Student: The target is a putative glycoprotein/receptor from Gammaproteobacteria: MNNAAGILQYCAKQKLASVTDAENIKNQVLEKAGLNSEEQKEDTNYLDGIQGLLKTKDGQQLNLDNIGTTPLAEKVKTKACDLVLKQGLNFIS

The starting nanobody, numbered sequentially, is: QVQLQESGGGLVQAGGSLRLSCAASGSSISDAVLGWYRQAPGKQREFVAISFEGETDYAGSVKGRFTISRDNAKNTVYLQMNSLEPEDTAVYYCNVQEGIAAYWGQGTQVTVSA

Predicted starting complex, target first:
Amino acid sequence: MNNAAGILQYCAKQKLASVTDAENIKNQVLEKAGLNSEEQKEDTNYLDGIQGLLKTKDGQQLNLDNIGTTPLAEKVKTKACDLVLKQGLNFIS
Amino acid sequence: QVQLQESGGGLVQAGGSLRLSCAASGSSISDAVLGWYRQAPGKQREFVAISFEGETDYAGSVKGRFTISRDNAKNTVYLQMNSLEPEDTAVYYCNVQEGIAAYWGQGTQVTVSA
Repeated sequence: MNNAAGILQYCAKQKLASVTDAENIKNQVLEKAGLNSEEQKEDTNYLDGIQGLLKTKDGQQLNLDNIGTTPLAEKVKTKACDLVLKQGLNFIS
Repeated sequence: QVQLQESGGGLVQAGGSLRLSCAASGSSISDAVLGWYRQAPGKQREFVAISFEGETDYAGSVKGRFTISRDNAKNTVYLQMNSLEPEDTAVYYCNVQEGIAAYWGQGTQVTVSA
């Protein structure tokens, strides 16, 4: 879940999700996962997430920032952000 | 679980063409984000092409020469590569993203000789 929290921060910064929703869910995910603000700054999975690197449970990776800034790239990033938001909501519920 | 099998790579002279195929099994690709990436020796894997919801996009270095397509009935992704250059030499990987899950094939080697 640390990577998902980082992706939510990425999504808010890139305006691919509601800033309020993404940051609120990110903070709740990190709190439930037990990371304080100092641990977040050093967590590799979280830091990779804020760079846009989406990591799956199977160790597969997709760099959202590497698919460009065209309308299709934005659509794909927005979809990924919506799914990560849903994942974060399920985790804290 | 989606499994991906690339084929169609090989050796071709500059100016030539190749068509890569990526057969998917285990799930339908109809609603998936489909992509092609490549990795040259000593470099990071780089974006080549992406397809989602009937739209496509390409890296600037391949735009106009490469075409991604899909055949949902055959559950297969294609990359048509025309006007190949030595700089296109790499292992090419297909990528399928289904929800938050990403799947990669094992790669197929493309070598373009001068």

Tutor: Every structure and binding effect here is a computer prediction, not a measurement.

Student: Does F52Q+D57Y in the binder reduce binding?

Tutor: Yes, predicted binding falls sharply. In the binder's CDR2, F52 rests against target L72, K75, V76 and K79, while D57 hydrogen-bonds to target T70. Trading a nonpolar ring for an amide and a small acid for a bulky ring may disturb both contacts, but the variant has no reliable placement to inspect.

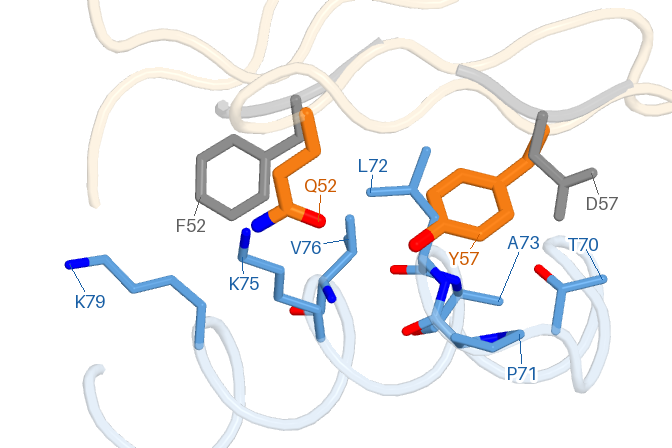
F52Q+D57Y is overlaid on the earlier pose near target T70, L72, K75 and V76, with old side chains gray, new ones orange and target residues blue. Dashes in these pictures mark polar contacts in a single prediction; the description keeps to bonds found in a majority of the models.

Student: Is F52V+D57T+I100V harmful or helpful to the complex?

Tutor: Harmful, by prediction. Alongside the CDR2 swaps, valine shortens the binder's I100, a CDR3 residue touching target L83. Reduced reach could matter, though the docking is uncertain and the swaps can't be separated.

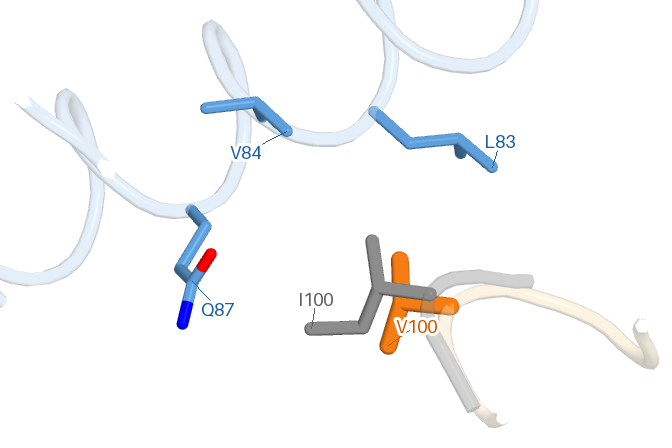
I100V is overlaid on the earlier pose beside target L83, V84 and Q87.

Student: How's binding affected by F52L+T56I?

Tutor: Negatively, in the model. Leucine keeps binder position 52 nonpolar but changes its shape, and binder T56 only grazes target L72 beforehand. No dependable pose shows which matters.

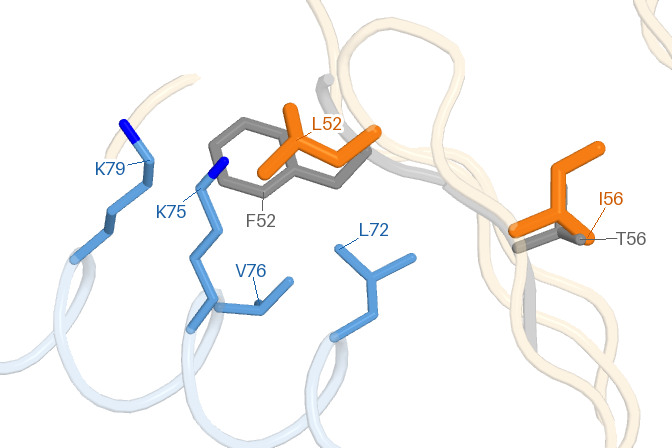
F52L+T56I is shown near target L72, K75, V76 and K79.

Student: Does E55K+D57S+I100T weaken or strengthen the binder's grip?

Tutor: It's predicted to weaken it greatly. The binder's E55, lying against target L72, turns positive near target K75, and threonine brings a hydroxyl to nonpolar target L83. Either could be costly, as could altering the bond to target T70, but the new contacts are unresolved.

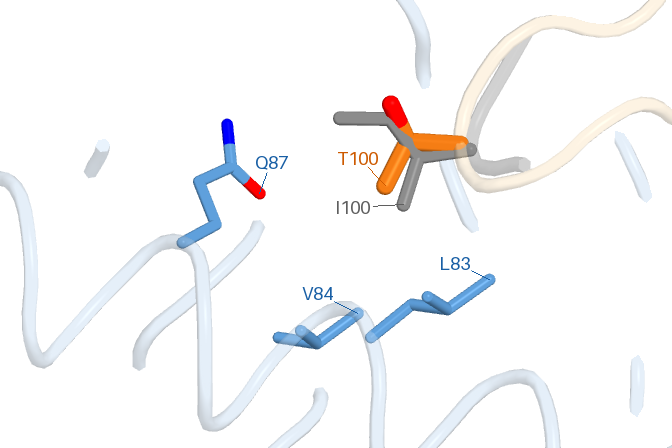
I100T is overlaid on the earlier pose beside target L83, V84 and Q87.

Student: Does E53W make the association less stable?

Tutor: Yes, less stable in the prediction. The binder's E53, in CDR2, forms a salt bridge with target K75, which tryptophan cannot do. With no trustworthy pose, either lost charge or added bulk could be responsible.

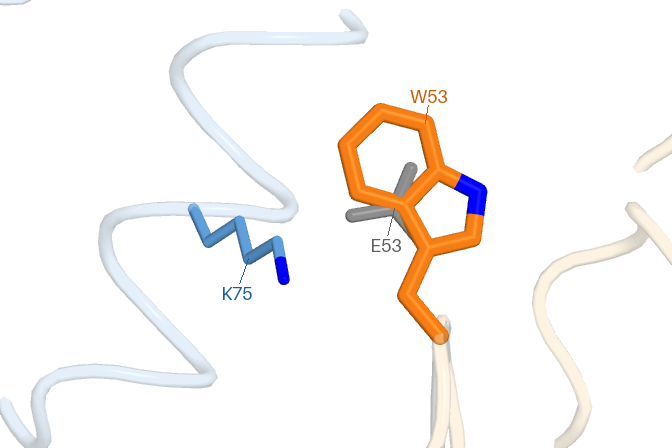
E53W is overlaid on the earlier pose beside target K75.

Student: Does E55Y+D57Y+I100L reduce binding?

Tutor: Yes, computed binding drops steeply, and the placement is unclear. Two binder acids beside target L72 become large rings, which may crowd that helix. Leucine's own effect at target L83 can't be read from this combination.

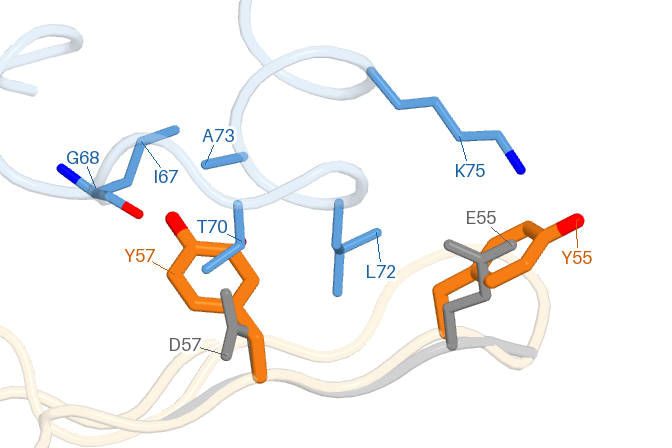
D57Y+E55Y is overlaid on the earlier pose near target T70, L72 and K75.

Student: Is E53R+T56I harmful or helpful?

Tutor: The prediction is harmful. Arginine puts a positive charge where the binder's E53 pairs with target K75. Repulsion is plausible, but T56I comes along and no pose is convincing.

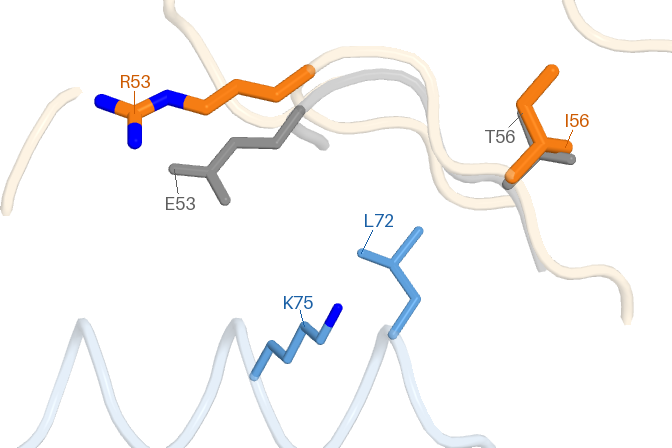
E53R+T56I is shown near target L72 and K75.

Student: How's binding affected by F52Q+A102Q?

Tutor: It's expected to suffer. The binder again loses its ring against target L72 and V76, while A102 in CDR3, which just brushes target T56 and Q60, becomes larger and polar. Where either glutamine settles is uncertain.

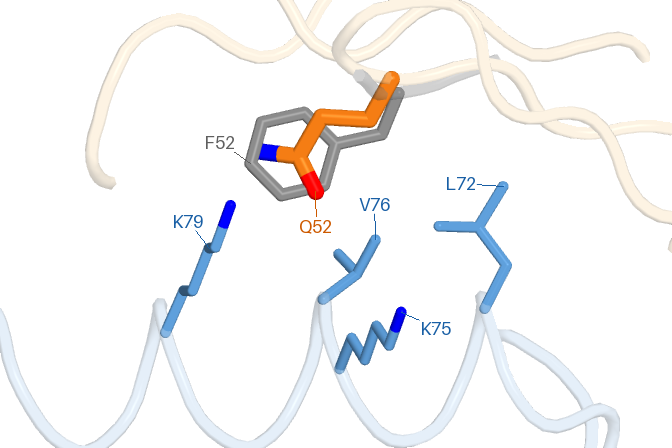
F52Q is shown beside target L72, K75, V76 and K79.

Student: Does Y58K+A102I weaken or strengthen the grip?

Tutor: It strengthens the predicted grip, making this the best design so far. Where alanine hardly reaches, the binder's I102 nestles against target strand residues L54, T56, Q60, Q61 and L62. Binder framework residue W104 also gains contact with target L62. Binder position 58 has no consistent contact either way, so added nonpolar packing at 102 is the likelier cause, though it isn't isolated.

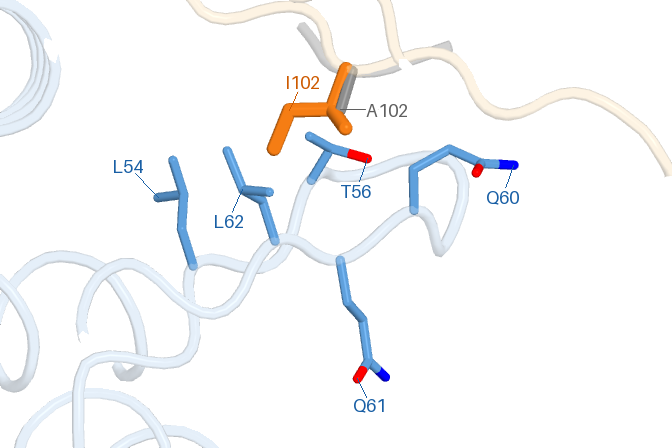
A102I is shown against target L54, T56, Q60, Q61 and L62.

Student: Does adding I100L make the association less stable?

Tutor: No, the modelled association becomes more stable, and the swap is kept. The binder's isoleucine touches target L83, whereas leucine also reaches V84 and Q87 on that helix. The two are the same size, so branching farther from the backbone probably fits this surface better.

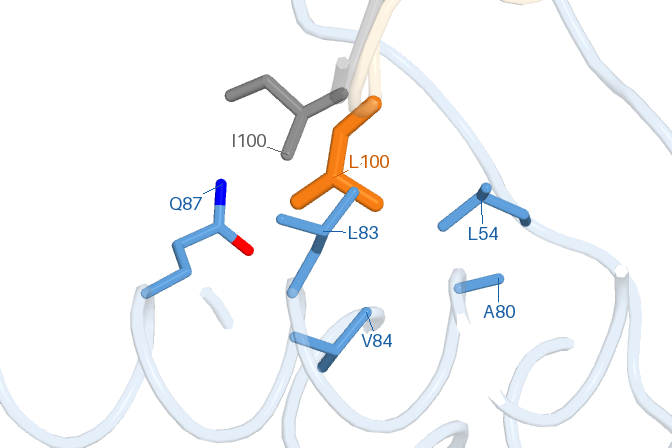
I100L is shown among target L54, A80, L83, V84 and Q87.

Student: Does I50K+Q97L reduce binding?

Tutor: No, predicted binding increases, and both carry forward. In CDR2, the binder's I50 touches target L72. Lysine keeps that contact, adds target I67 and A73, and hydrogen-bonds to the I67 backbone. In CDR3, L97 meets target L62 as glutamine does, but with a better-matched nonpolar side chain. Binder F47 gains target G68, while binder L100 loses target Q87. Either swap could supply the benefit.

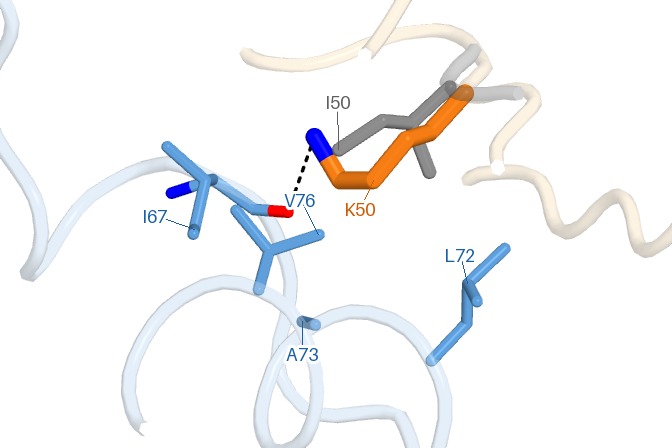
I50K is shown near target I67, L72, A73 and V76.

Student: Is K50I+F52K+D57G harmful or helpful?

Tutor: Helpful, the model says, so this becomes the best design so far. The restored binder I50 lies against target L72 and A73 without the backbone bond. Binder K52 and G57 make only glancing contact, and the hydrogen bond to target T70 disappears, as does binder E53's salt bridge. Binder E55 pairs with target K75 in this design.

Meanwhile, binder L100 gains target L54 and A80 but loses I92, and binder F47 gains target N66. Perhaps a looser CDR2 lets the rest seat better, though the contacts don't fully explain it. Despite the earlier steps, binder F52 and D57 are dispensable in this setting.

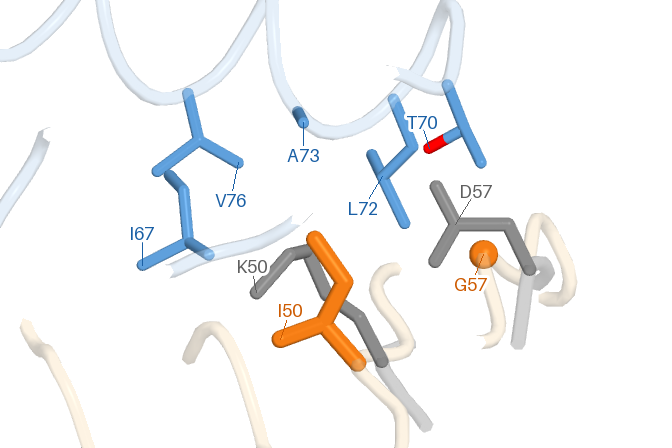
K50I+D57G is shown near target I67, T70, L72 and A73.

Student: How's binding affected by V33S+G57D+I102W?

Tutor: Very negatively, by prediction. In CDR1, binder S33 still touches target V76, but is more polar than valine. Binder D57 regains its bond to target T70 and adds one to the L72 backbone. Binder W102 keeps target L62 and makes a backbone hydrogen bond to Q60, yet loses target L54 and T56, while binder L97 loses target L62. The new bonds apparently can't offset poorer packing, though no single swap can be blamed.

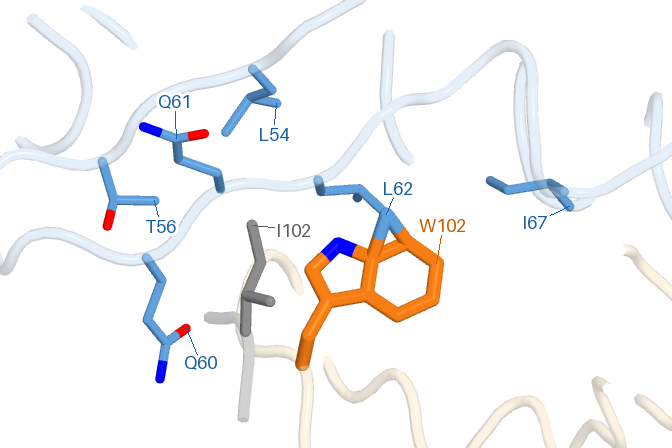
I102W is shown near target L54, T56, Q60, Q61 and L62.

Student: Does T56I+I102T weaken or strengthen the grip?

Tutor: It weakens the computed grip severely, leaving no credible pose. Threonine is smaller and more polar than the binder's I102, so it may cover target L54 and L62 poorly. However, T56I, at the edge of target L72, appears only in losing combinations and may contribute.

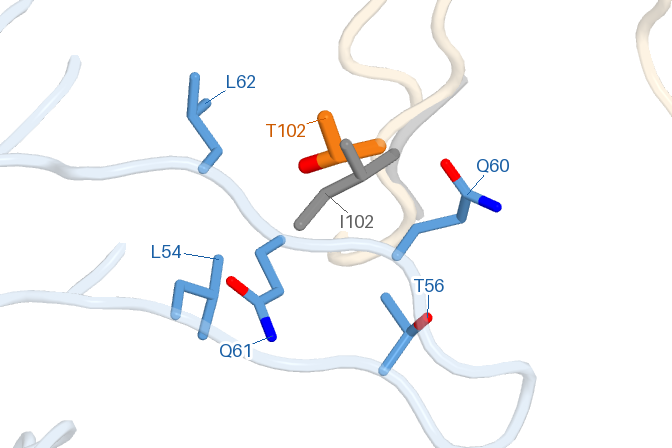
I102T is overlaid on the earlier pose beside target L54, T56, Q60 and L62.

Student: Does L100M make the association less stable?

Tutor: Yes, it's predicted to be far less stable. The binder's L100 sits among target L54, A80, L83 and V84. Methionine is also nonpolar, but unbranched and more flexible. Its placement is unresolved, yet this lone swap suggests that shape matters here.

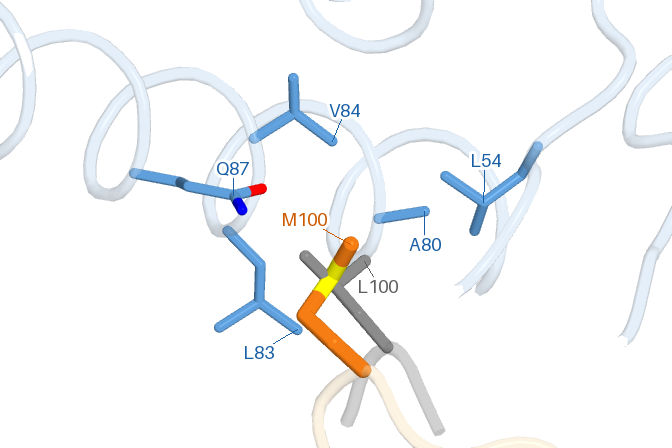
L100M is shown among target L54, A80, L83 and V84.

Student: Does E55D+G99R reduce binding?

Tutor: Yes, expected binding falls a long way. Aspartate may be too short to preserve binder E55's contacts with target L72 and K75. Arginine adds bulk and charge in CDR3, where binder G99 skims target L83. Without a firm pose, both remain suspects.

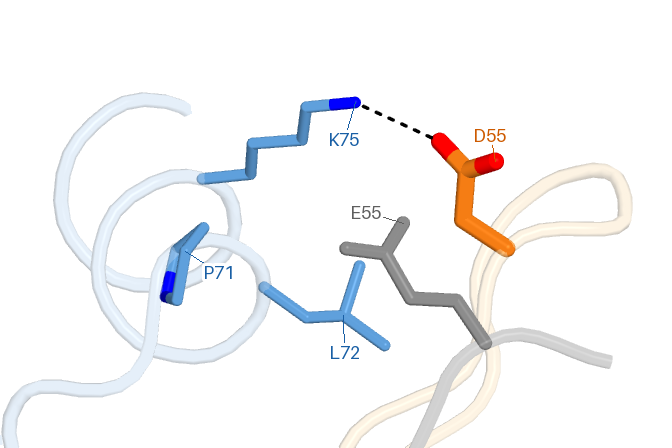
E55D is shown near target P71, L72 and K75.

Student: Which design is best overall?

Tutor: The one from step twelve, predicted to bind far better than the start. It carries F52K+D57G+Y58K+Q97L+I100L+A102I: QVQLQESGGGLVQAGGSLRLSCAASGSSISDAVLGWYRQAPGKQREFVAISKEGETGKAGSVKGRFTISRDNAKNTVYLQMNSLEPEDTAVYYCNVLEGLAIYWGQGTQVTVSA

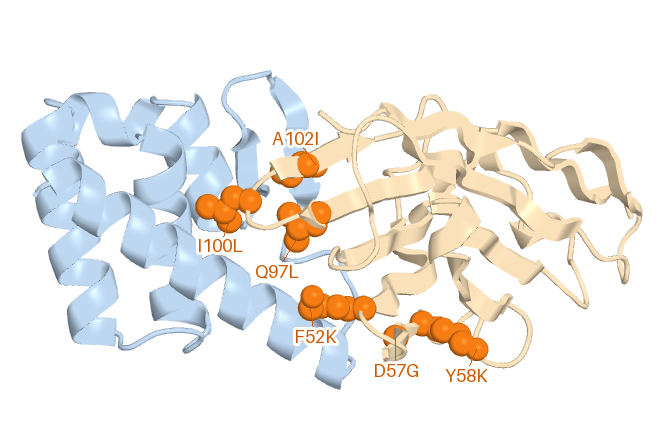
The final complex shows the target in pale blue, the binder in pale orange and side chains changed from the start as orange spheres.

Student: What does this target want from a binder?

Tutor: The predictions favor branched, nonpolar CDR3 side chains: leucine at 100 against target L54, A80, L83 and V84, isoleucine at 102 across the target strands, and leucine at 97 on target L62. Leucine at 100 has the most direct support.

Around them, binder V33 and I50 cover the target helix bearing L72 and V76, and binder E55 supplies an acid for target K75. In the framework, Y37 and W104 meet target L62, F47 lies along the target's N66 to G68 loop, and R45 and W104 add hydrogen bonds involving backbone atoms.

The predictions disfavor methionine at binder position 100 and tryptophan at 53. Less certainly, since these come in combinations, they disfavor tryptophan or polar residues at 102, tyrosine at 57, isoleucine at 56 and replacing E55. Overall, they appear to reward close nonpolar fit more than extra hydrogen bonds.